Biochemist: The target is a thioesterase domain-containing protein: MAELDEQLNEKMGIEVTDWNPDRVVATMPVKGNRQPYGLLHGGANAVLAEAAGSVCAALQSDGKPTVGLELSCTHHRGVREGIVTAVATPVHVGRTTVTVEIVLTDEQDRRTCTARLTCMVLQTVPGS

The starting minibinder is: QNMKENIKKYKKFISFLVKNNPKAAEIYEKLLKKYGGKKIKSDEELEEFLKEVAKEIIKEVLFQ

All structures and effects of edits here are inferred from computed predictions, not measured.

What comes of changing the binder's Y to L at position 10, F to Y at 16 and I to Y at 58?

Structural biologist: This mutant is predicted to stabilize the complex and becomes the template. In helix 1, L10 keeps target P21 but loses target L59 and a hydrogen bond to the target's W19 backbone, while Y16 still meets target G63 and K64. In helix 3, Y58 keeps target W19 and V55, trading L59 for A58. Binder K51 gains a salt bridge to target D18, and binder N6 a hydrogen bond to target N20. No single edit can take the credit.

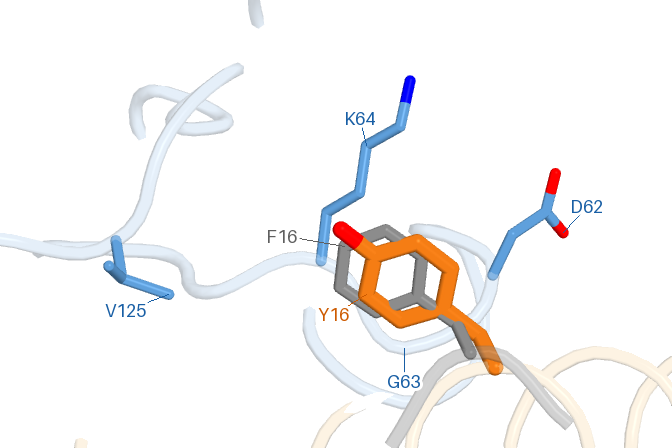
F to Y at position 16, old side chain gray and new orange, with target D62, G63, K64 and V125 in blue. Only one of the repeated predictions is pictured each time, with dashes for its possible hydrogen bonds; a bond that most other predictions lack is treated as absent in the text.

Biochemist: What about F to I at position 13 and K to T at 51?

Structural biologist: They are predicted to destabilize the complex greatly. Binder F13 rested on target A58, L59 and G63, and binder K51 on target W19 and N20 beside its salt bridge. The mutant cannot be placed reliably, so its contacts are unknown.

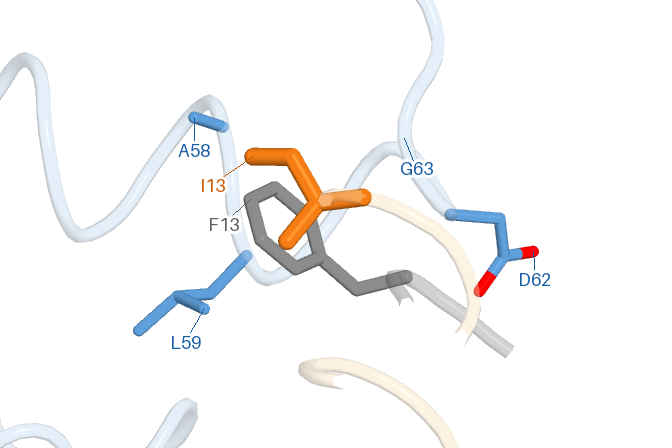
F to I at position 13, with target A58, L59, D62 and G63.

Biochemist: And N to H at position 6 with K to L at 51?

Structural biologist: Strong destabilization is predicted, with no dependable binding arrangement. Binder N6 had contacted target N20 and P21, and leucine cannot replace lysine's salt bridge. Either edit could be responsible.

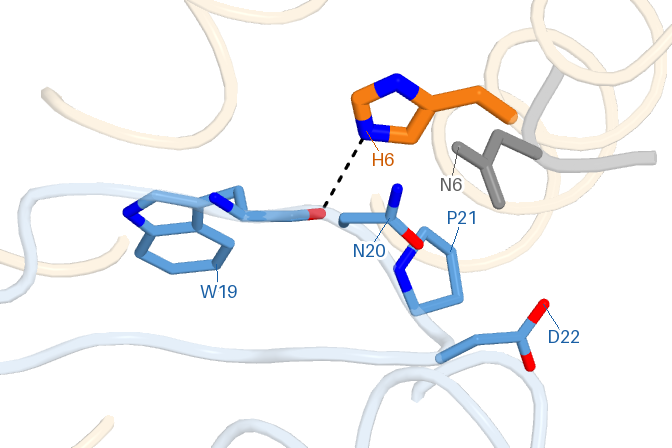
N to H at position 6, with target W19 through D22.

Biochemist: How do Q to R at position 1 and K to H at 9 fare?

Structural biologist: The pair is predicted to destabilize the complex. The binder's R1 newly reaches target N20, but H9, though still against target P21, loses lysine's salt bridge to target D22, possibly the greater cost.

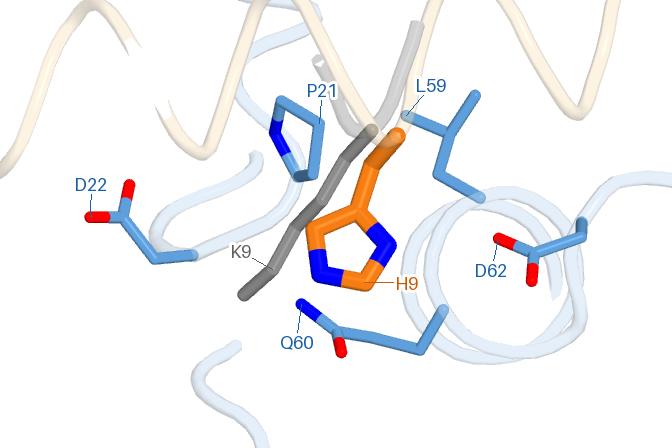
K to H at position 9, with target P21, D22 and Q60.

Biochemist: What of L to F at position 62 and Q to L at 64?

Structural biologist: Predicted stability is essentially unchanged, so the template stays. The old residues only grazed target A58 and S54, and their replacements find no lasting contact.

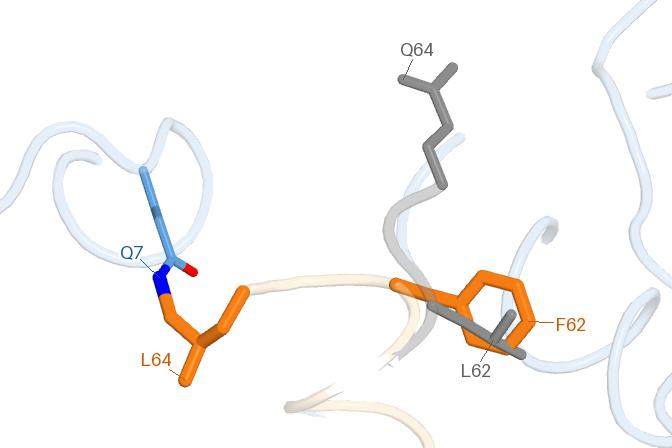
L to F at position 62 and Q to L at 64, with target Q7.

Biochemist: And F to D at position 13 with A to D at 54?

Structural biologist: These are predicted to destabilize the complex severely, leaving its geometry uncertain. Binder F13 covered target A58 and L59, and binder A54 lay just within reach of target W19 and L59. Carboxylates probably suit this nonpolar surface poorly.

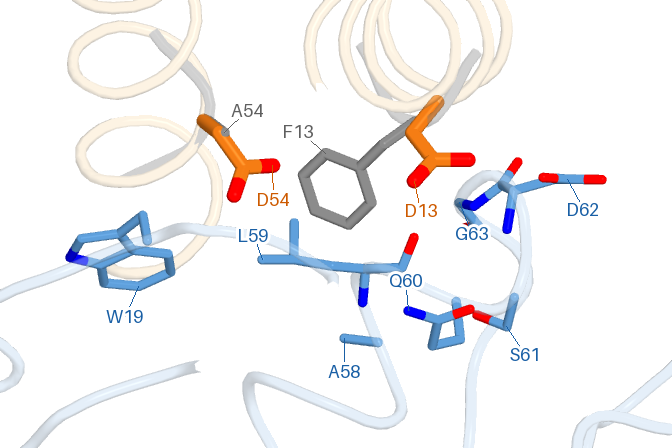
F to D at position 13 and A to D at 54, with target W19, A58 and L59.

Biochemist: What follows from G to V at position 37 and Y back to I at 58?

Structural biologist: A large destabilization is predicted. Binder I58 holds target W19 but lets go of V55 and A58, suggesting that the ring's reach matters. Position 37 has no steady target contact either way, though valine might strain its loop.

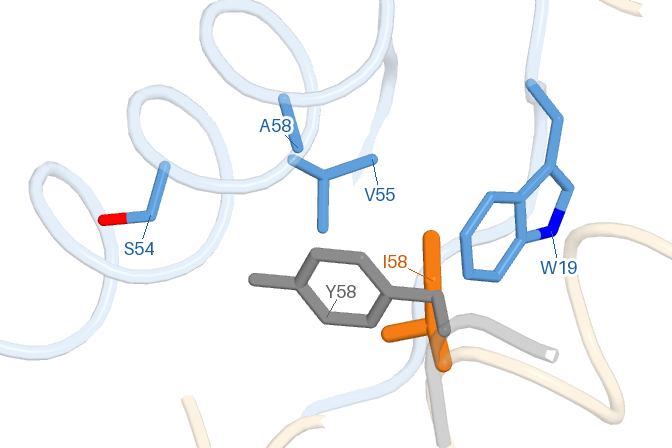
Y to I at position 58, with target W19, V55 and A58.

Biochemist: How about K to L at position 59 and F to L at 63?

Structural biologist: They are predicted to stabilize the complex, and both enter the template. Binder K59 had only brushed target M1, and neither leucine steadily touches the target. Binder Q64 now settles against target M1, but the contacts explain little more.

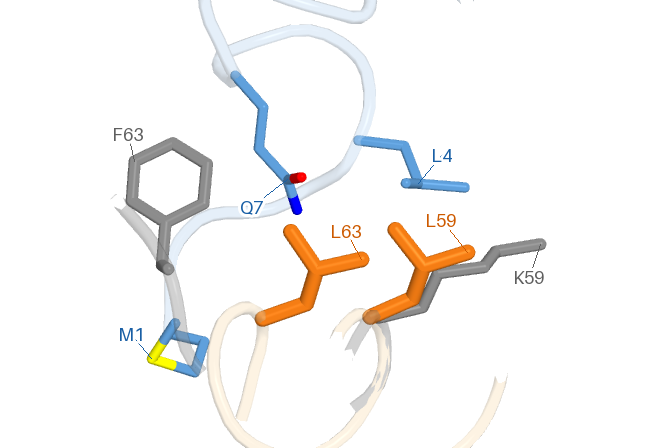
K to L at position 59 and F to L at 63, with target M1, L4 and Q7.

Biochemist: And N to S at position 21 with E to L at 47?

Structural biologist: Stabilization is predicted, making this the template. Binder loop position 21 stays off the interface, while L47 newly skims target N20. Binder N6 shifts its hydrogen bonding from target N20 to the side chain and backbone of D22, which loses its salt bridge to binder K9. The benefit may be indirect.

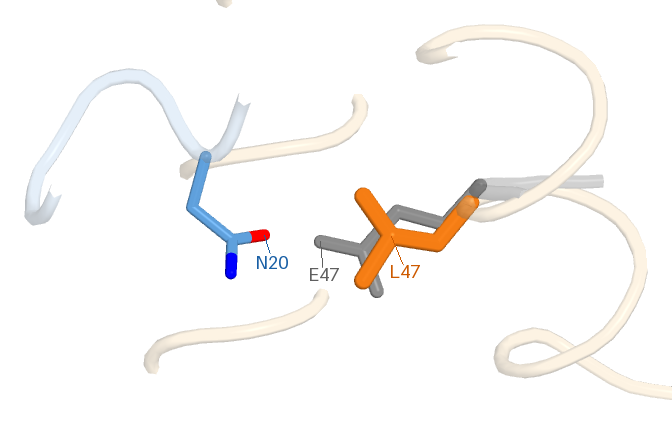
E to L at position 47, with target N20.

Biochemist: What do L to H at position 47 and K to N at 55 do?

Structural biologist: They are predicted to destabilize the complex sharply, with no trustworthy placement. Binder L47 was peripheral, but K55 lay against target W19, and a shorter asparagine may cover that ring poorly.

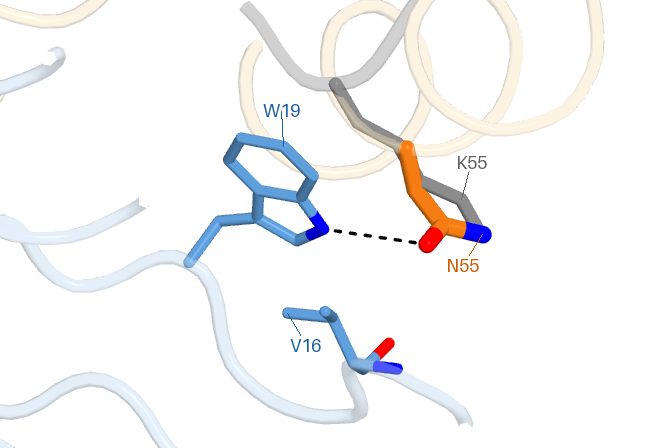
K to N at position 55, with target V16 and W19.

Biochemist: And L to K at position 10 with K to L at 51?

Structural biologist: The predicted complex is greatly destabilized, and its new contacts are unclear. The edits put a charge where leucine met target P21 and remove the one paired with target D18, both plausible costs.

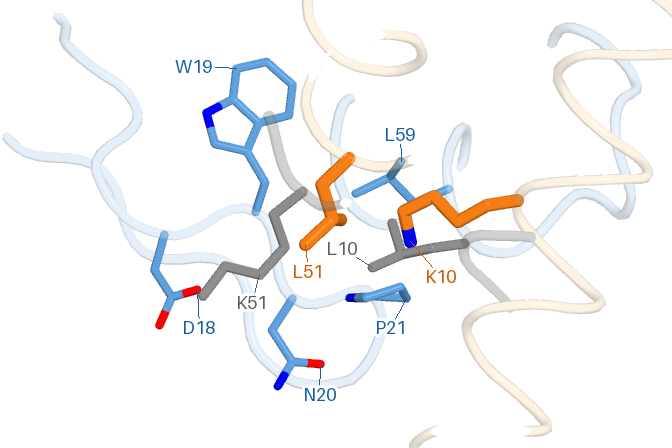
L to K at position 10 and K to L at 51, with target D18, W19 and P21.

Biochemist: What about L to F at both positions 10 and 59?

Structural biologist: That is predicted to destabilize the complex heavily. Binder F10 reaches beyond target P21 to W19 and L59, and binder F59 leans more fully on W19. Yet binder N6 loses its hold on target D22, so the added bulk may displace polar contacts.

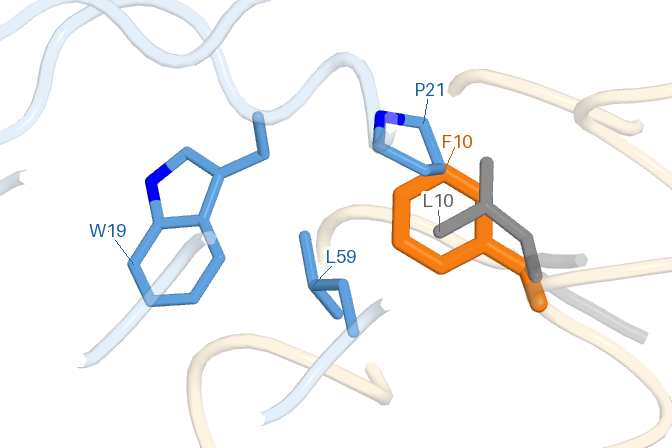
L to F at position 10, with target W19, P21 and L59.

Biochemist: And F to G at position 13 with K to Q at 55?

Structural biologist: Predicted stability holds about level, and the template is retained. Glycine gives up the ring's packing on target A58, L59 and G63, while Q55 keeps target W19. Binder Y58, L59 and L62 pick up target L59, W19 and G63 respectively, which may compensate.

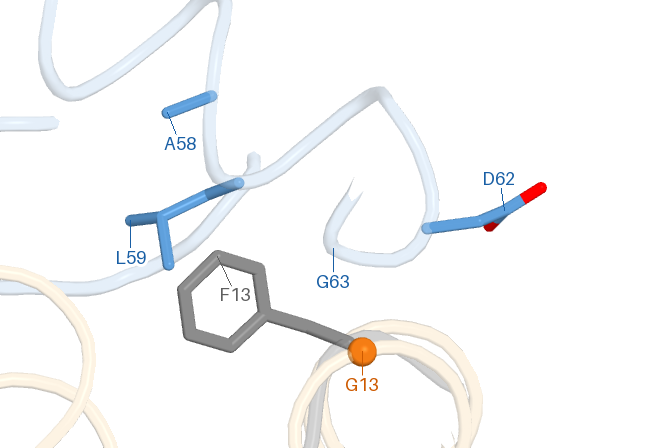
F to G at position 13, with target A58, L59, D62 and G63.

Biochemist: How do K to M at position 51 and Q to W at 64 compare?

Structural biologist: They are predicted to destabilize the complex. Methionine preserves packing on target W19 and N20 without the bridge to D18, hinting that the charge matters. However, binder W64 also loses target M1.

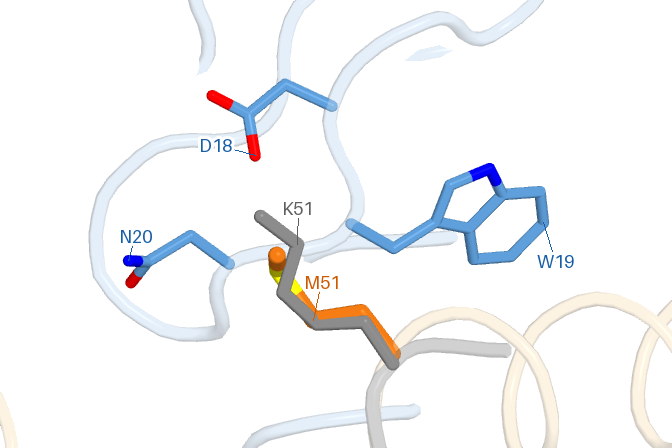
K to M at position 51, with target D18, W19 and N20.

Biochemist: What of F to H at position 13 and L to Y at 59?

Structural biologist: The prediction is a major destabilization. Binder H13 keeps phenylalanine's partners, and H13 and Y59 hydrogen bond to the target backbone at A58 and V16 respectively. But binder L17 leaves target G63 and binder N6 partly releases target D22, perhaps outweighing those bonds.

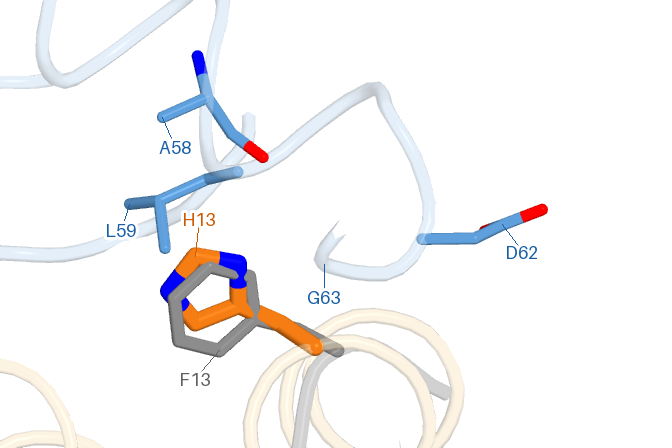
F to H at position 13, with target A58, L59, D62 and G63.

Biochemist: And N to S at position 20 with K to R at 55?

Structural biologist: Little change in stability is predicted, so neither is kept. Serine loses asparagine's contact with target V125, while arginine lies on target W19 as lysine did.

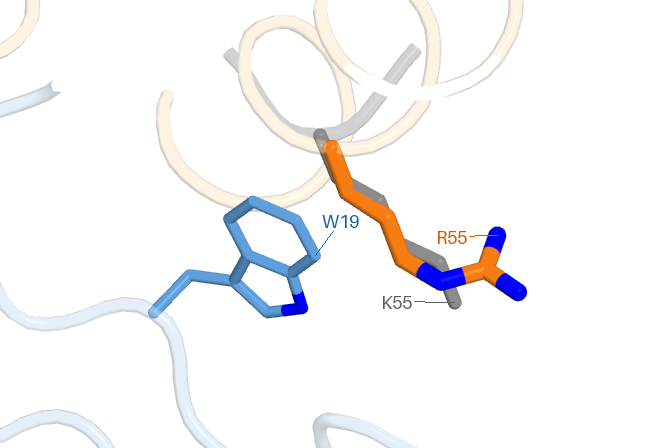
K to R at position 55, with target W19.

Biochemist: What if K to R at position 55 accompanies L to H at 47?

Structural biologist: That combination is predicted to destabilize the complex. Both positions keep their contacts, but binder N6 swaps its bond to the target's D22 backbone for one to target N20. Since the previous mutant tolerates arginine, histidine is the likelier cause.

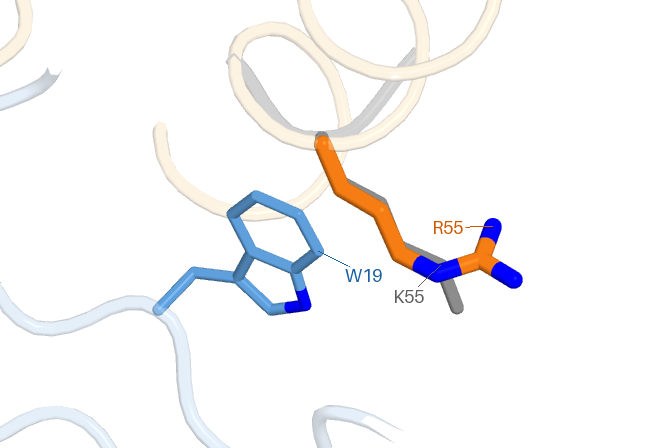
K to R at position 55, beside target W19.

Biochemist: And L to V at position 10 with K to L at 51?

Structural biologist: A large destabilization is expected. Binder V10 still meets target P21, but L51 retains only target W19, losing N20 and the D18 salt bridge. Binder N6 also loses its bond to the target's D22 backbone.

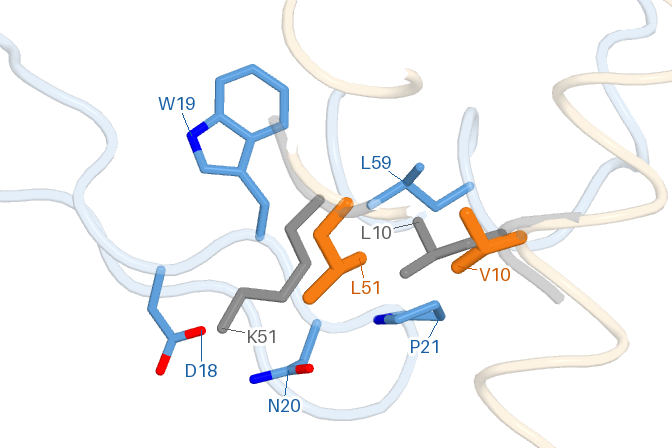
L to V at position 10 and K to L at 51, with target D18 through P21.

Biochemist: Which design is best overall?

Structural biologist: The template carrying L10, Y16, S21, L47, Y58, L59 and L63, predicted to form a far more stable complex than the start, with a confidently modelled interface: QNMKENIKKLKKFISYLVKNSPKAAEIYEKLLKKYGGKKIKSDEELLEFLKEVAKEIYLEVLLQ

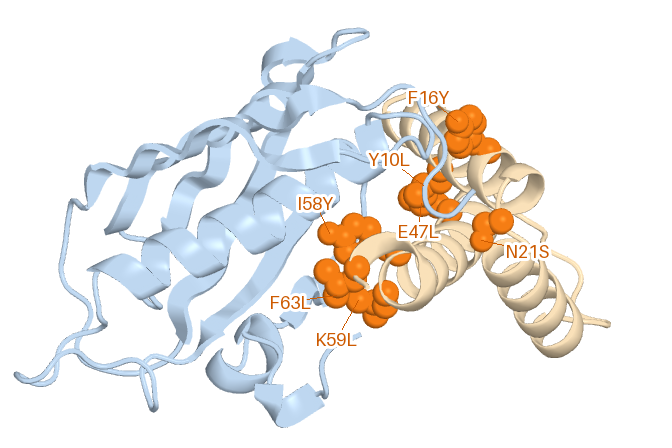
The final complex, target pale blue and binder pale orange, with side chains that differ from the start as orange spheres.

Biochemist: What does this target want from a binder?

Structural biologist: The predictions favor two helices covering target W19, P21 and the stretch from V55 to K64. On binder helix 3, they favor lysine at 51 to pair with target D18, a long side chain at 55 against target W19, and tyrosine at 58 spanning target W19, V55 and A58. On helix 1, they favor asparagine at 6 bonding to target D22, leucine at 10 on target P21, and tyrosine at 16 along the target's D62 to K64 loop. Phenylalanine at 13 suits target A58 and L59, although one repacked mutant manages with glycine.

They disfavor mutants that remove the charge at binder position 51, add charge at 10, 13 or 54, or introduce histidine at 47 or aromatic rings at 59. Because the edits always come in groups, each preference remains an inference.